# Interface mutations in a minibinder against a DUF3293 protein

The surface covered by the binder was a patch of β-strands and loops, bordered by a helix, on a DUF3293 domain-containing protein from Alcaligenaceae. It offered aromatic and aliphatic side chains and an aspartate, which the 65-residue minibinder met with three strands and their adjoining loops. All structures were computed, and every statement about binding is a prediction from the modelled interface, not a measurement.

Target sequence: MANVIKQSVLQAYRQAEYTIYSTPPCVLKIGQASTCLLQIYTQYGVDCAAFMTAFNPLGRQFSLAENAGFQERLLDQLQRCGKSVLHAGGIDPDHVWPVEDSVLVPGLGLGQASELGREYDQNAIVWCGPDAVPQLVLLR

Starting binder: SRVRRILYKKLPKIKRFLKKNKGKYSVAFLDNLTVVRYGADDYRIYLDGERVSEEDLEELRRKLR

Co-folded model of the target and the binder:
Amino acid sequence: MANVIKQSVLQAYRQAEYTIYSTPPCVLKIGQASTCLLQIYTQYGVDCAAFMTAFNPLGRQFSLAENAGFQERLLDQLQRCGKSVLHAGGIDPDHVWPVEDSVLVPGLGLGQASELGREYDQNAIVWCGPDAVPQLVLLR
Amino acid sequence: SRVRRILYKKLPKIKRFLKKNKGKYSVAFLDNLTVVRYGADDYRIYLDGERVSEEDLEELRRKLR
């Protein structure tokens, strides 16, 4: 049977702060338009972006060293595709679960982002279209 | 180095954050620094969005003792 994403996990994804480590930081919230993300769009000449990670594939806990390896592979792949990446993190505002090292990828389309997320065995990604409203996109 | 000088200027704030948040998964935004704690002894620092090298981070760890 394929893995089913628990409602508690989905709730955590919806409540998370998807934070780009810019100066000042740009905090994305699911369903809320982001002015700082629109500024990033202008800076990079794009109208969409993906927030994603390679941490903890299949929803399994891995060591920080293992996860760093997965993330480096994702970064290398994005750079080979000519994409800029911004360092970021998925942050639990209640500090109950670990920060997940992440990237924001300006200009990465929904189809490309979904394909990459599935390639790295992720449960979900966050995708932002021209309205800069982050959407949780379930991949499993 | 320039990165080390910036880190050392913020050393008291970094130390306070790490002490206050011992064992917590947390983030501090200290002007143009972002300090990310993954666990008790696991953290990373970003300066203007760029990850501080492990060499500079290790030197900082010596001063935090």

Each variant was made from, and compared with, the best design so far, called the reference.

## F29Y and R44D

Binder Phe29 rested against target Thr19 and Pro25, while binder Arg44 formed a salt bridge with target Asp101. With both mutated, the model judged binding far less likely and found no reliable placement. An aspartate facing Asp101 probably turned attraction into repulsion, although the added tyrosine hydroxyl may also have contributed.

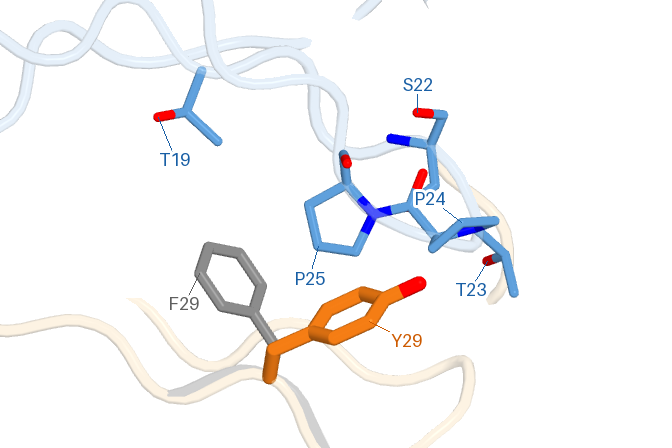
F29Y overlaid on the reference pose near target Thr19 and Pro25, with the old side chain gray, the new one orange and target residues blue. Here and below, any dashes link polar atoms that lie close in one sampled model; the text follows the consensus of the predictions, so the two can differ.

## V27L, Y38F and R44H

These mutations altered binder Val27, which touched target Ile91, binder Tyr38, which lay against target Leu64 and Val99, and the salt-bridging Arg44. The variant was much less likely to bind, by the model, and its position was uncertain. Histidine, short and mostly neutral, presumably could not maintain the salt bridge, but its effect was not isolated.

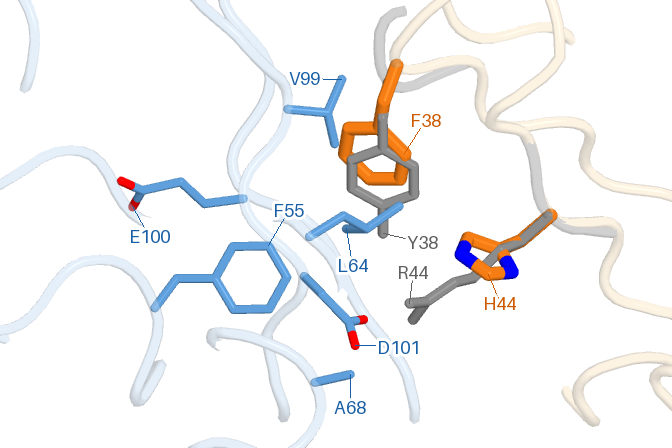
Y38F and R44H overlaid on the reference pose near target Leu64, Val99 and Asp101.

## F29M, Y38F and R44Y

Methionine replaced the binder ring beside target Pro25, Tyr38 lost its hydroxyl near target Leu64, and tyrosine replaced the arginine paired with target Asp101. The predicted likelihood of binding fell sharply, and no dependable complex emerged. Loss of the positive charge was again a plausible cause among several.

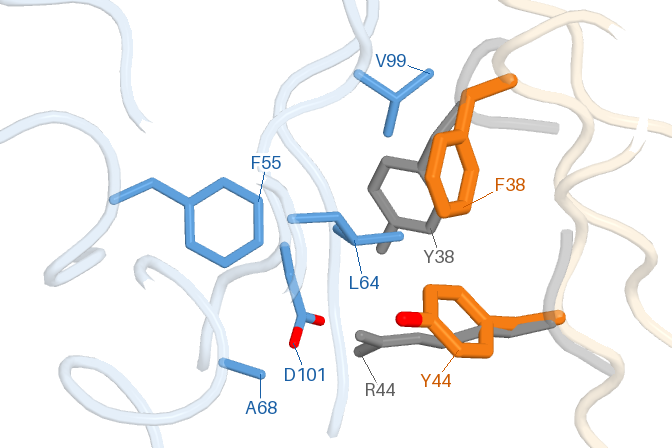
Y38F and R44Y superimposed on the reference pose beside target Leu64, Val99 and Asp101.

## S26V, D31G and D42F

Binder Ser26 grazed target His95 and Val99, Asp31 grazed target Thr23, and Asp42 leaned on target Leu64. Replacing all three made binding far less likely in the model, with no settled orientation. The loss of two acidic loop residues may have mattered, but the contacts singled out no cause.

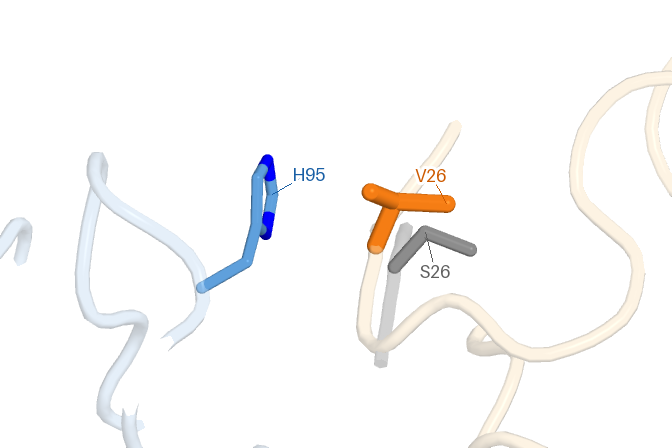
S26V beside target His95.

## G49E

Gly49, in a binder loop, only brushed target Tyr21 and His87. Glutamate here was enough to make predicted binding much less likely, and the binder could not be placed reliably. The loop may have needed glycine's small size or its unusual backbone freedom.

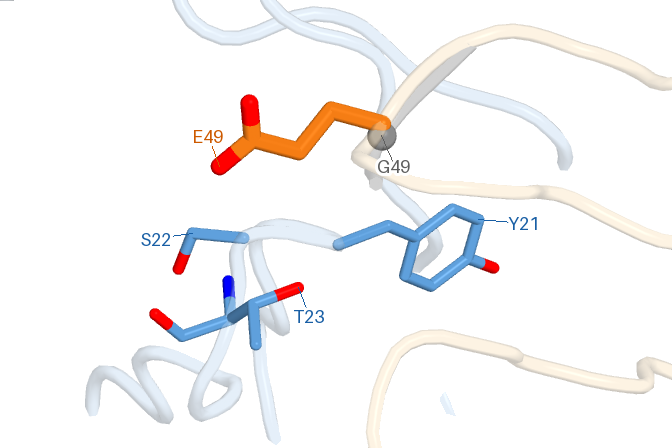
G49E overlaid on the reference pose near target Tyr21, Ser22 and Thr23.

## Y38R

Arginine replaced binder Tyr38, which lay against target Leu64 and Val99. By the model, this variant was far less likely to bind and had no well-defined pose. A flexible, charged chain was probably a poor substitute for a ring against two aliphatic residues.

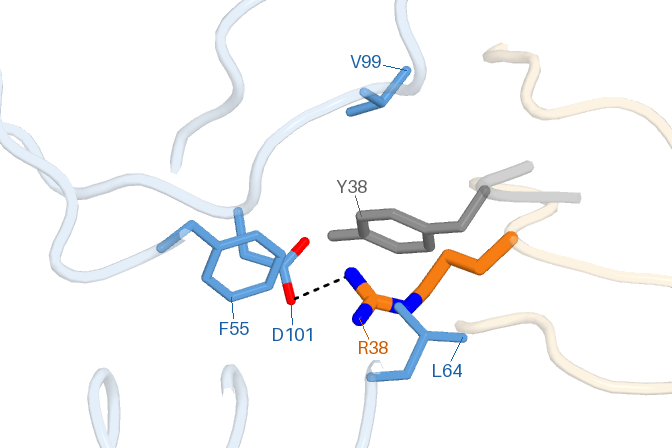
Y38R among target Phe55, Leu64, Val99 and Asp101.

## Y25L, V27I and Y38D

Binder Tyr25 contacted target Trp97 and Pro98 and made a backbone hydrogen bond to target His95. It was mutated along with Val27, next to target Ile91, and Tyr38, next to target Leu64 and Val99. The modelled chance of binding dropped steeply, leaving no trustworthy complex. Aspartate beside a hydrophobic patch was one likely liability.

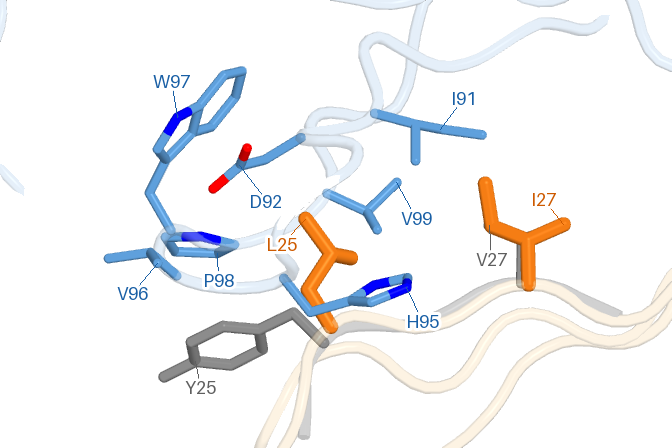
Y25L and V27I laid onto the reference pose near target Ile91, His95, Trp97 and Pro98.

## V36K

Val36, on the binder's second strand, sat against target Tyr21 and Val99. With lysine there, binding was predicted to be far less likely. No reliable pose was obtained, but burying a long, charged side chain at this contact would probably be costly.

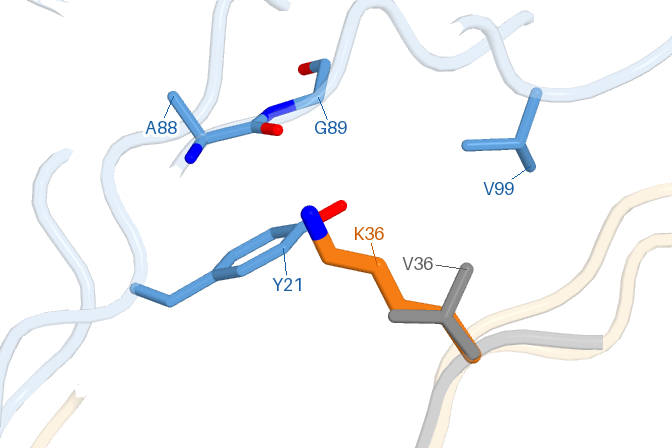
V36K overlaid on the reference pose beside target Tyr21 and Val99.

## V27N

Asparagine replaced binder Val27, the first-strand partner of target Ile91. The model rated the variant much less likely to bind and could not position it with confidence. Since the side chains are similar in size, polarity was the likelier problem.

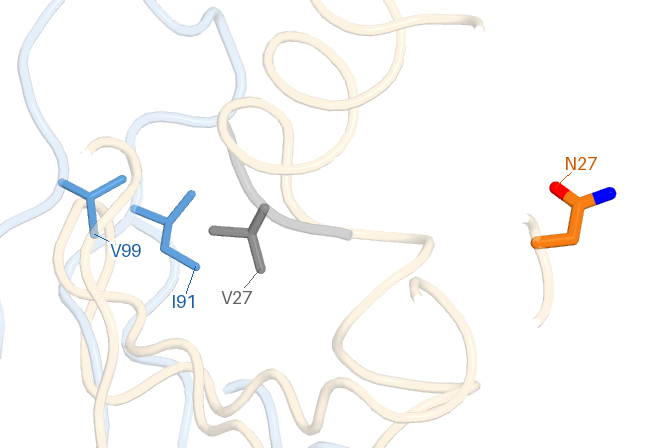
V27N superimposed on the reference pose near target Ile91 and Val99.

## V36E

Binder Val36, against target Tyr21 and Val99, was next changed to glutamate. Predicted binding became far less likely, with no credible placement. The failure of both charges suggested that this site needed a compact, nonpolar residue.

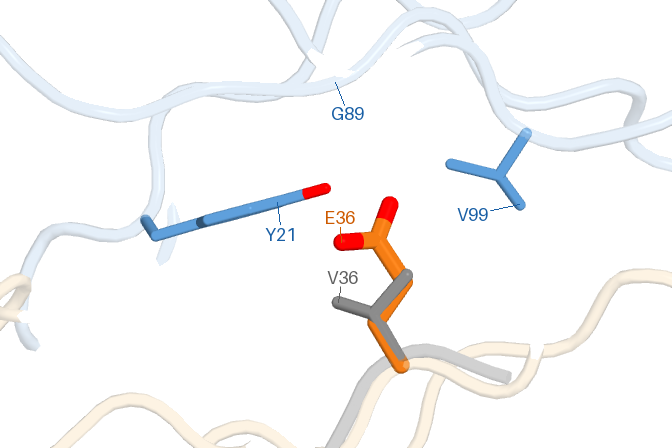
V36E laid onto the reference pose beside target Tyr21 and Val99.

## D42E

Binder Asp42, on a loop touching Leu64 of the target helix, was lengthened by one methylene group. The variant was more likely to bind, by the model, and became the reference. Glu42 still touched that leucine, while binder Asn32 gained contact with target Thr23 and binder Tyr38 gained a hydrogen bond to target Asp101. The extra reach may have let the binder settle slightly differently without changing its charge.

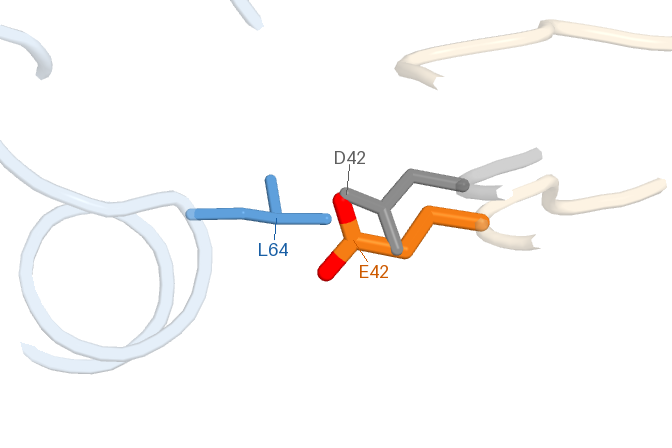
D42E beside target Leu64.

## Y25S, F29H and V52I

Binder Tyr25 lay along the target loop bearing His95, Trp97 and Pro98, Phe29 touched target Thr19 and Pro25, and Val52 had no persistent partner. Together, the mutations raised the predicted likelihood of binding, and all were carried forward. Ser25 gave up Trp97, kept the His95 and Pro98 interactions, and added a hydrogen bond to the backbone of target Val99. His29 retained only Pro25, and Ile52 made no steady contact. The new hydrogen bond may have outweighed the lost packing, although no mutation was tested alone.

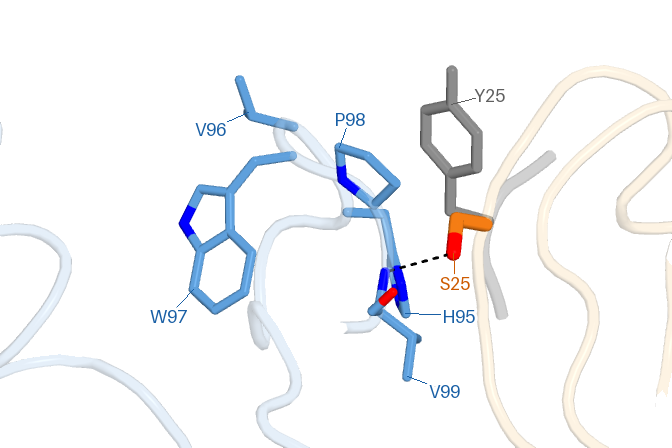
Y25S along the target loop from His95 to Val99.

## A28G, R37F and K63R

Binder Arg37 skimmed target Val99, whereas binder Ala28 and Lys63 made no lasting contact. The model found this variant about as likely to bind as the reference, which was retained. The new residues were equally peripheral, which probably explained the tolerance.

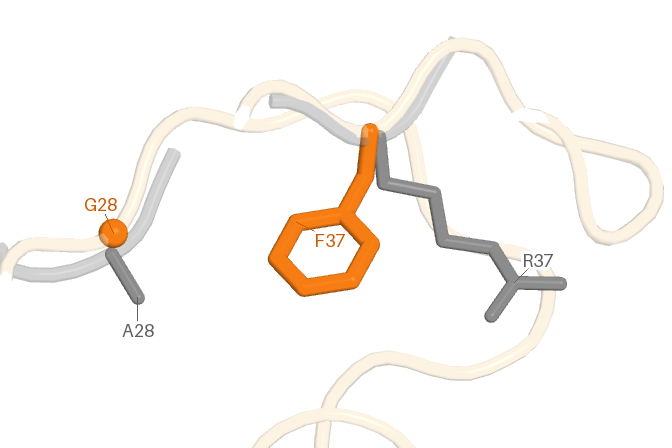
R37F and A28G, with no target residue close enough to draw.

## L33I, Y38V and D48G

In the reference, binder Tyr38 touched target Leu64 and Val99 and hydrogen-bonded to target Asp101. Binder Asp48 hydrogen-bonded to target Thr23, and Leu33 had no steady partner. Mutating the three left the binder far less likely to bind in the model. Val38 reached only Leu64, and neither Gly48 nor Ile33 engaged the target. The loss of hydrogen bonds at separate sites plausibly accounted for the decline.

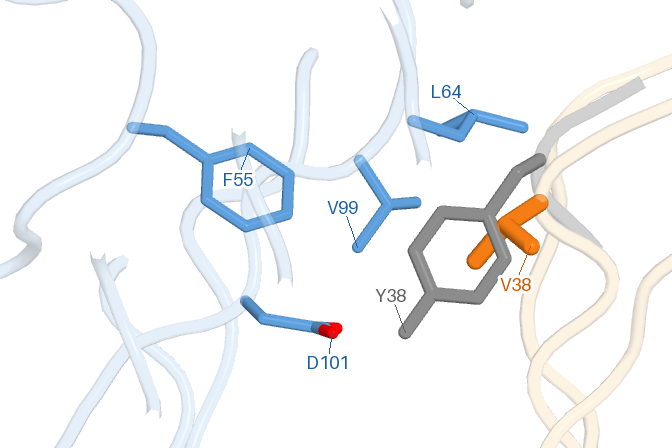
Y38V near target Phe55, Leu64, Val99 and Asp101.

## N32G and G49R

Binder Asn32 rested on target Thr23, and binder Gly49 now shared a backbone-to-backbone hydrogen bond with target Tyr21. Their replacement greatly reduced the predicted chance of binding. Gly32 scarcely reached Thr23, while Arg49 exchanged the backbone bond for contact with target Ser22 and a hydrogen bond to target Gln43. A salt bridge between binder Arg51 and target Asp101 also disappeared. As with G49E, the loop may have been distorted without its glycine, though N32G could have shared the blame.

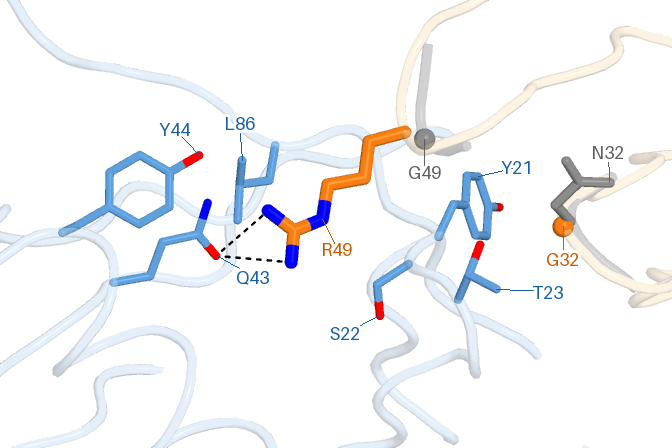
G49R and N32G near target Tyr21, Ser22, Thr23 and Gln43.

## K19R and L64I

Lys19 and Leu64 of the binder lay in its helices, neither in steady contact with the target. Their mutation left the modelled likelihood of binding essentially unchanged, and the reference stood. The replacements were conservative and formed no lasting contacts, so presumably had little to disturb.

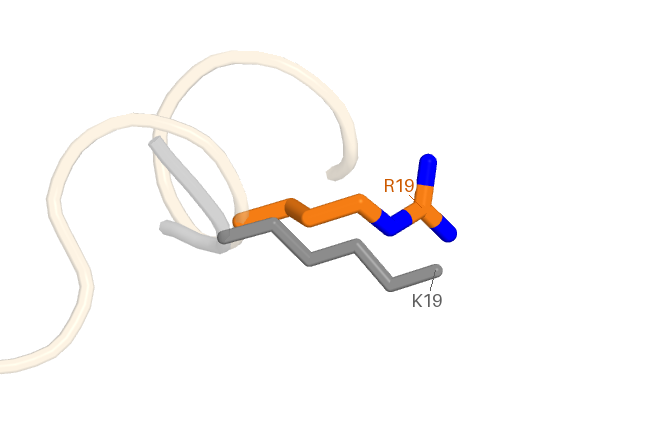
K19R, with no target residue within drawing range.

## K10L and R37F

Leucine replaced Lys10, a binder helix residue with no regular target contact, and phenylalanine replaced binder Arg37 at the fringe of target Val99. Binding became more likely according to the model, and this variant took over as the reference. Neither residue gained contacts, and binder Arg51 lost its salt bridge to target Asp101, so the contacts did not readily explain the gain. R37F had earlier appeared in a neutral variant, but with other partners, leaving the credit unresolved.

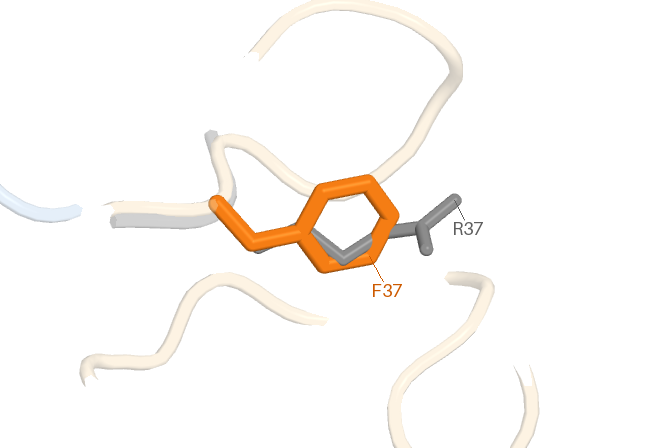
R37F, with no target residue near enough to show.

## T34L, Y38R and R44H

Binder Thr34 touched target Tyr21, Tyr38 linked target Leu64 and Asp101, and Arg44 paired with that same aspartate. The triple mutant was much less likely to bind, by the model, and lacked a reliable pose. Replacing both partners of Asp101 was a probable cause, consistent with the earlier result for Y38R alone.

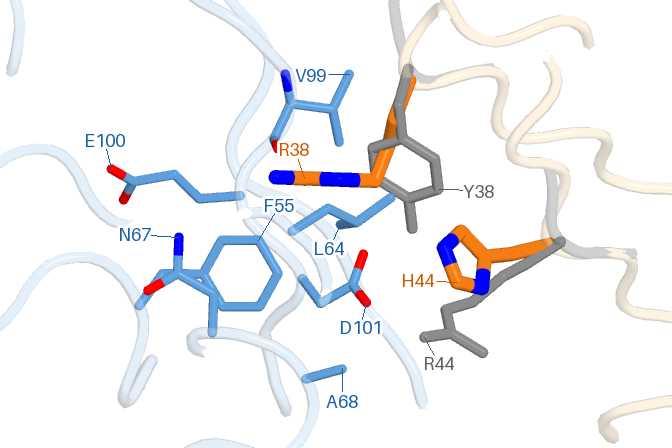
Y38R and R44H overlaid on the reference pose near target Leu64, Val99 and Asp101.

## N32T and Y38L

Binder Asn32 contacted target Thr23, while binder Tyr38 met target Leu64 and hydrogen-bonded to target Asp101. With threonine and leucine in their places, the model considered binding far less likely. Thr32 kept its contact, but Leu38 held only Leu64. Target Val99 lost contact with binder Val36 and gained packing from binder Ser25, which lost its backbone bond to target His95. Hydrophobicity alone therefore seemed insufficient at position 38.

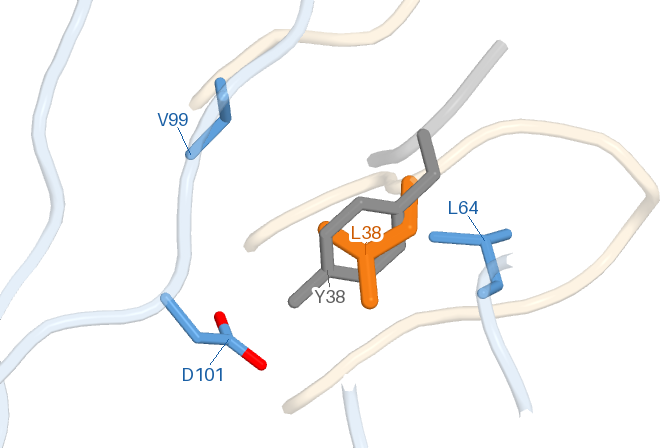
Y38L beside target Leu64, Val99 and Asp101.

## K10L, Y25S, F29H, R37F, D42E and V52I combined

The best design was the reference established by K10L and R37F, carrying these six mutations. By the model, it was far more likely to bind than the starting design. Its interface was confidently predicted and included a salt bridge from binder Arg51 to target Glu72.

Final binder: SRVRRILYKLLPKIKRFLKKNKGKSSVAHLDNLTVVFYGADEYRIYLDGERISEEDLEELRRKLR

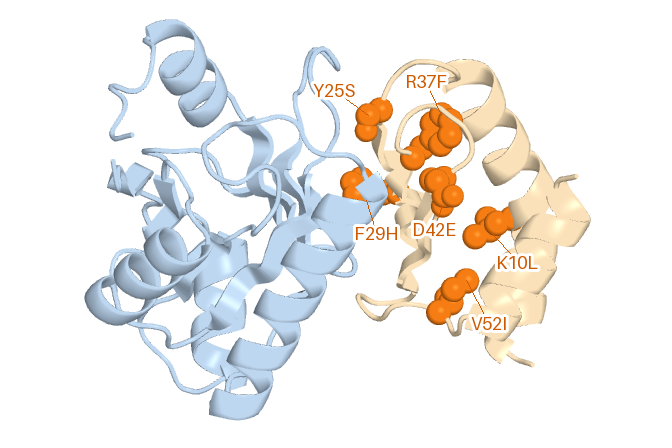
The final complex, with the target pale blue, the binder pale orange and side chains that differ from the start as orange spheres.

The predictions favored a nonpolar centre, with compact valines at binder positions 27 and 36 covering target Ile91, Val99 and Tyr21. Binder Thr34 and Tyr46 also contacted Tyr21, though neither was tested alone. Beside this centre, they favored tyrosine at binder position 38, able both to meet target Leu64 and to hydrogen-bond to target Asp101, and arginine at 44 to pair with that aspartate. Every variant altering either was far less likely to bind in the model, although only Y38R was isolated.

At the rim, the model preferred glutamate to aspartate at binder position 42, and glycine at 49, whose backbone bonded to target Tyr21. Binder Ser25, Asn32 and Asp48 suited the target loops, on evidence from combined mutations only. The changes to avoid, by these predictions, were charge at binder position 36, a polar residue at 27, a long charged side chain at 49, and the loss of either Tyr38 or Arg44.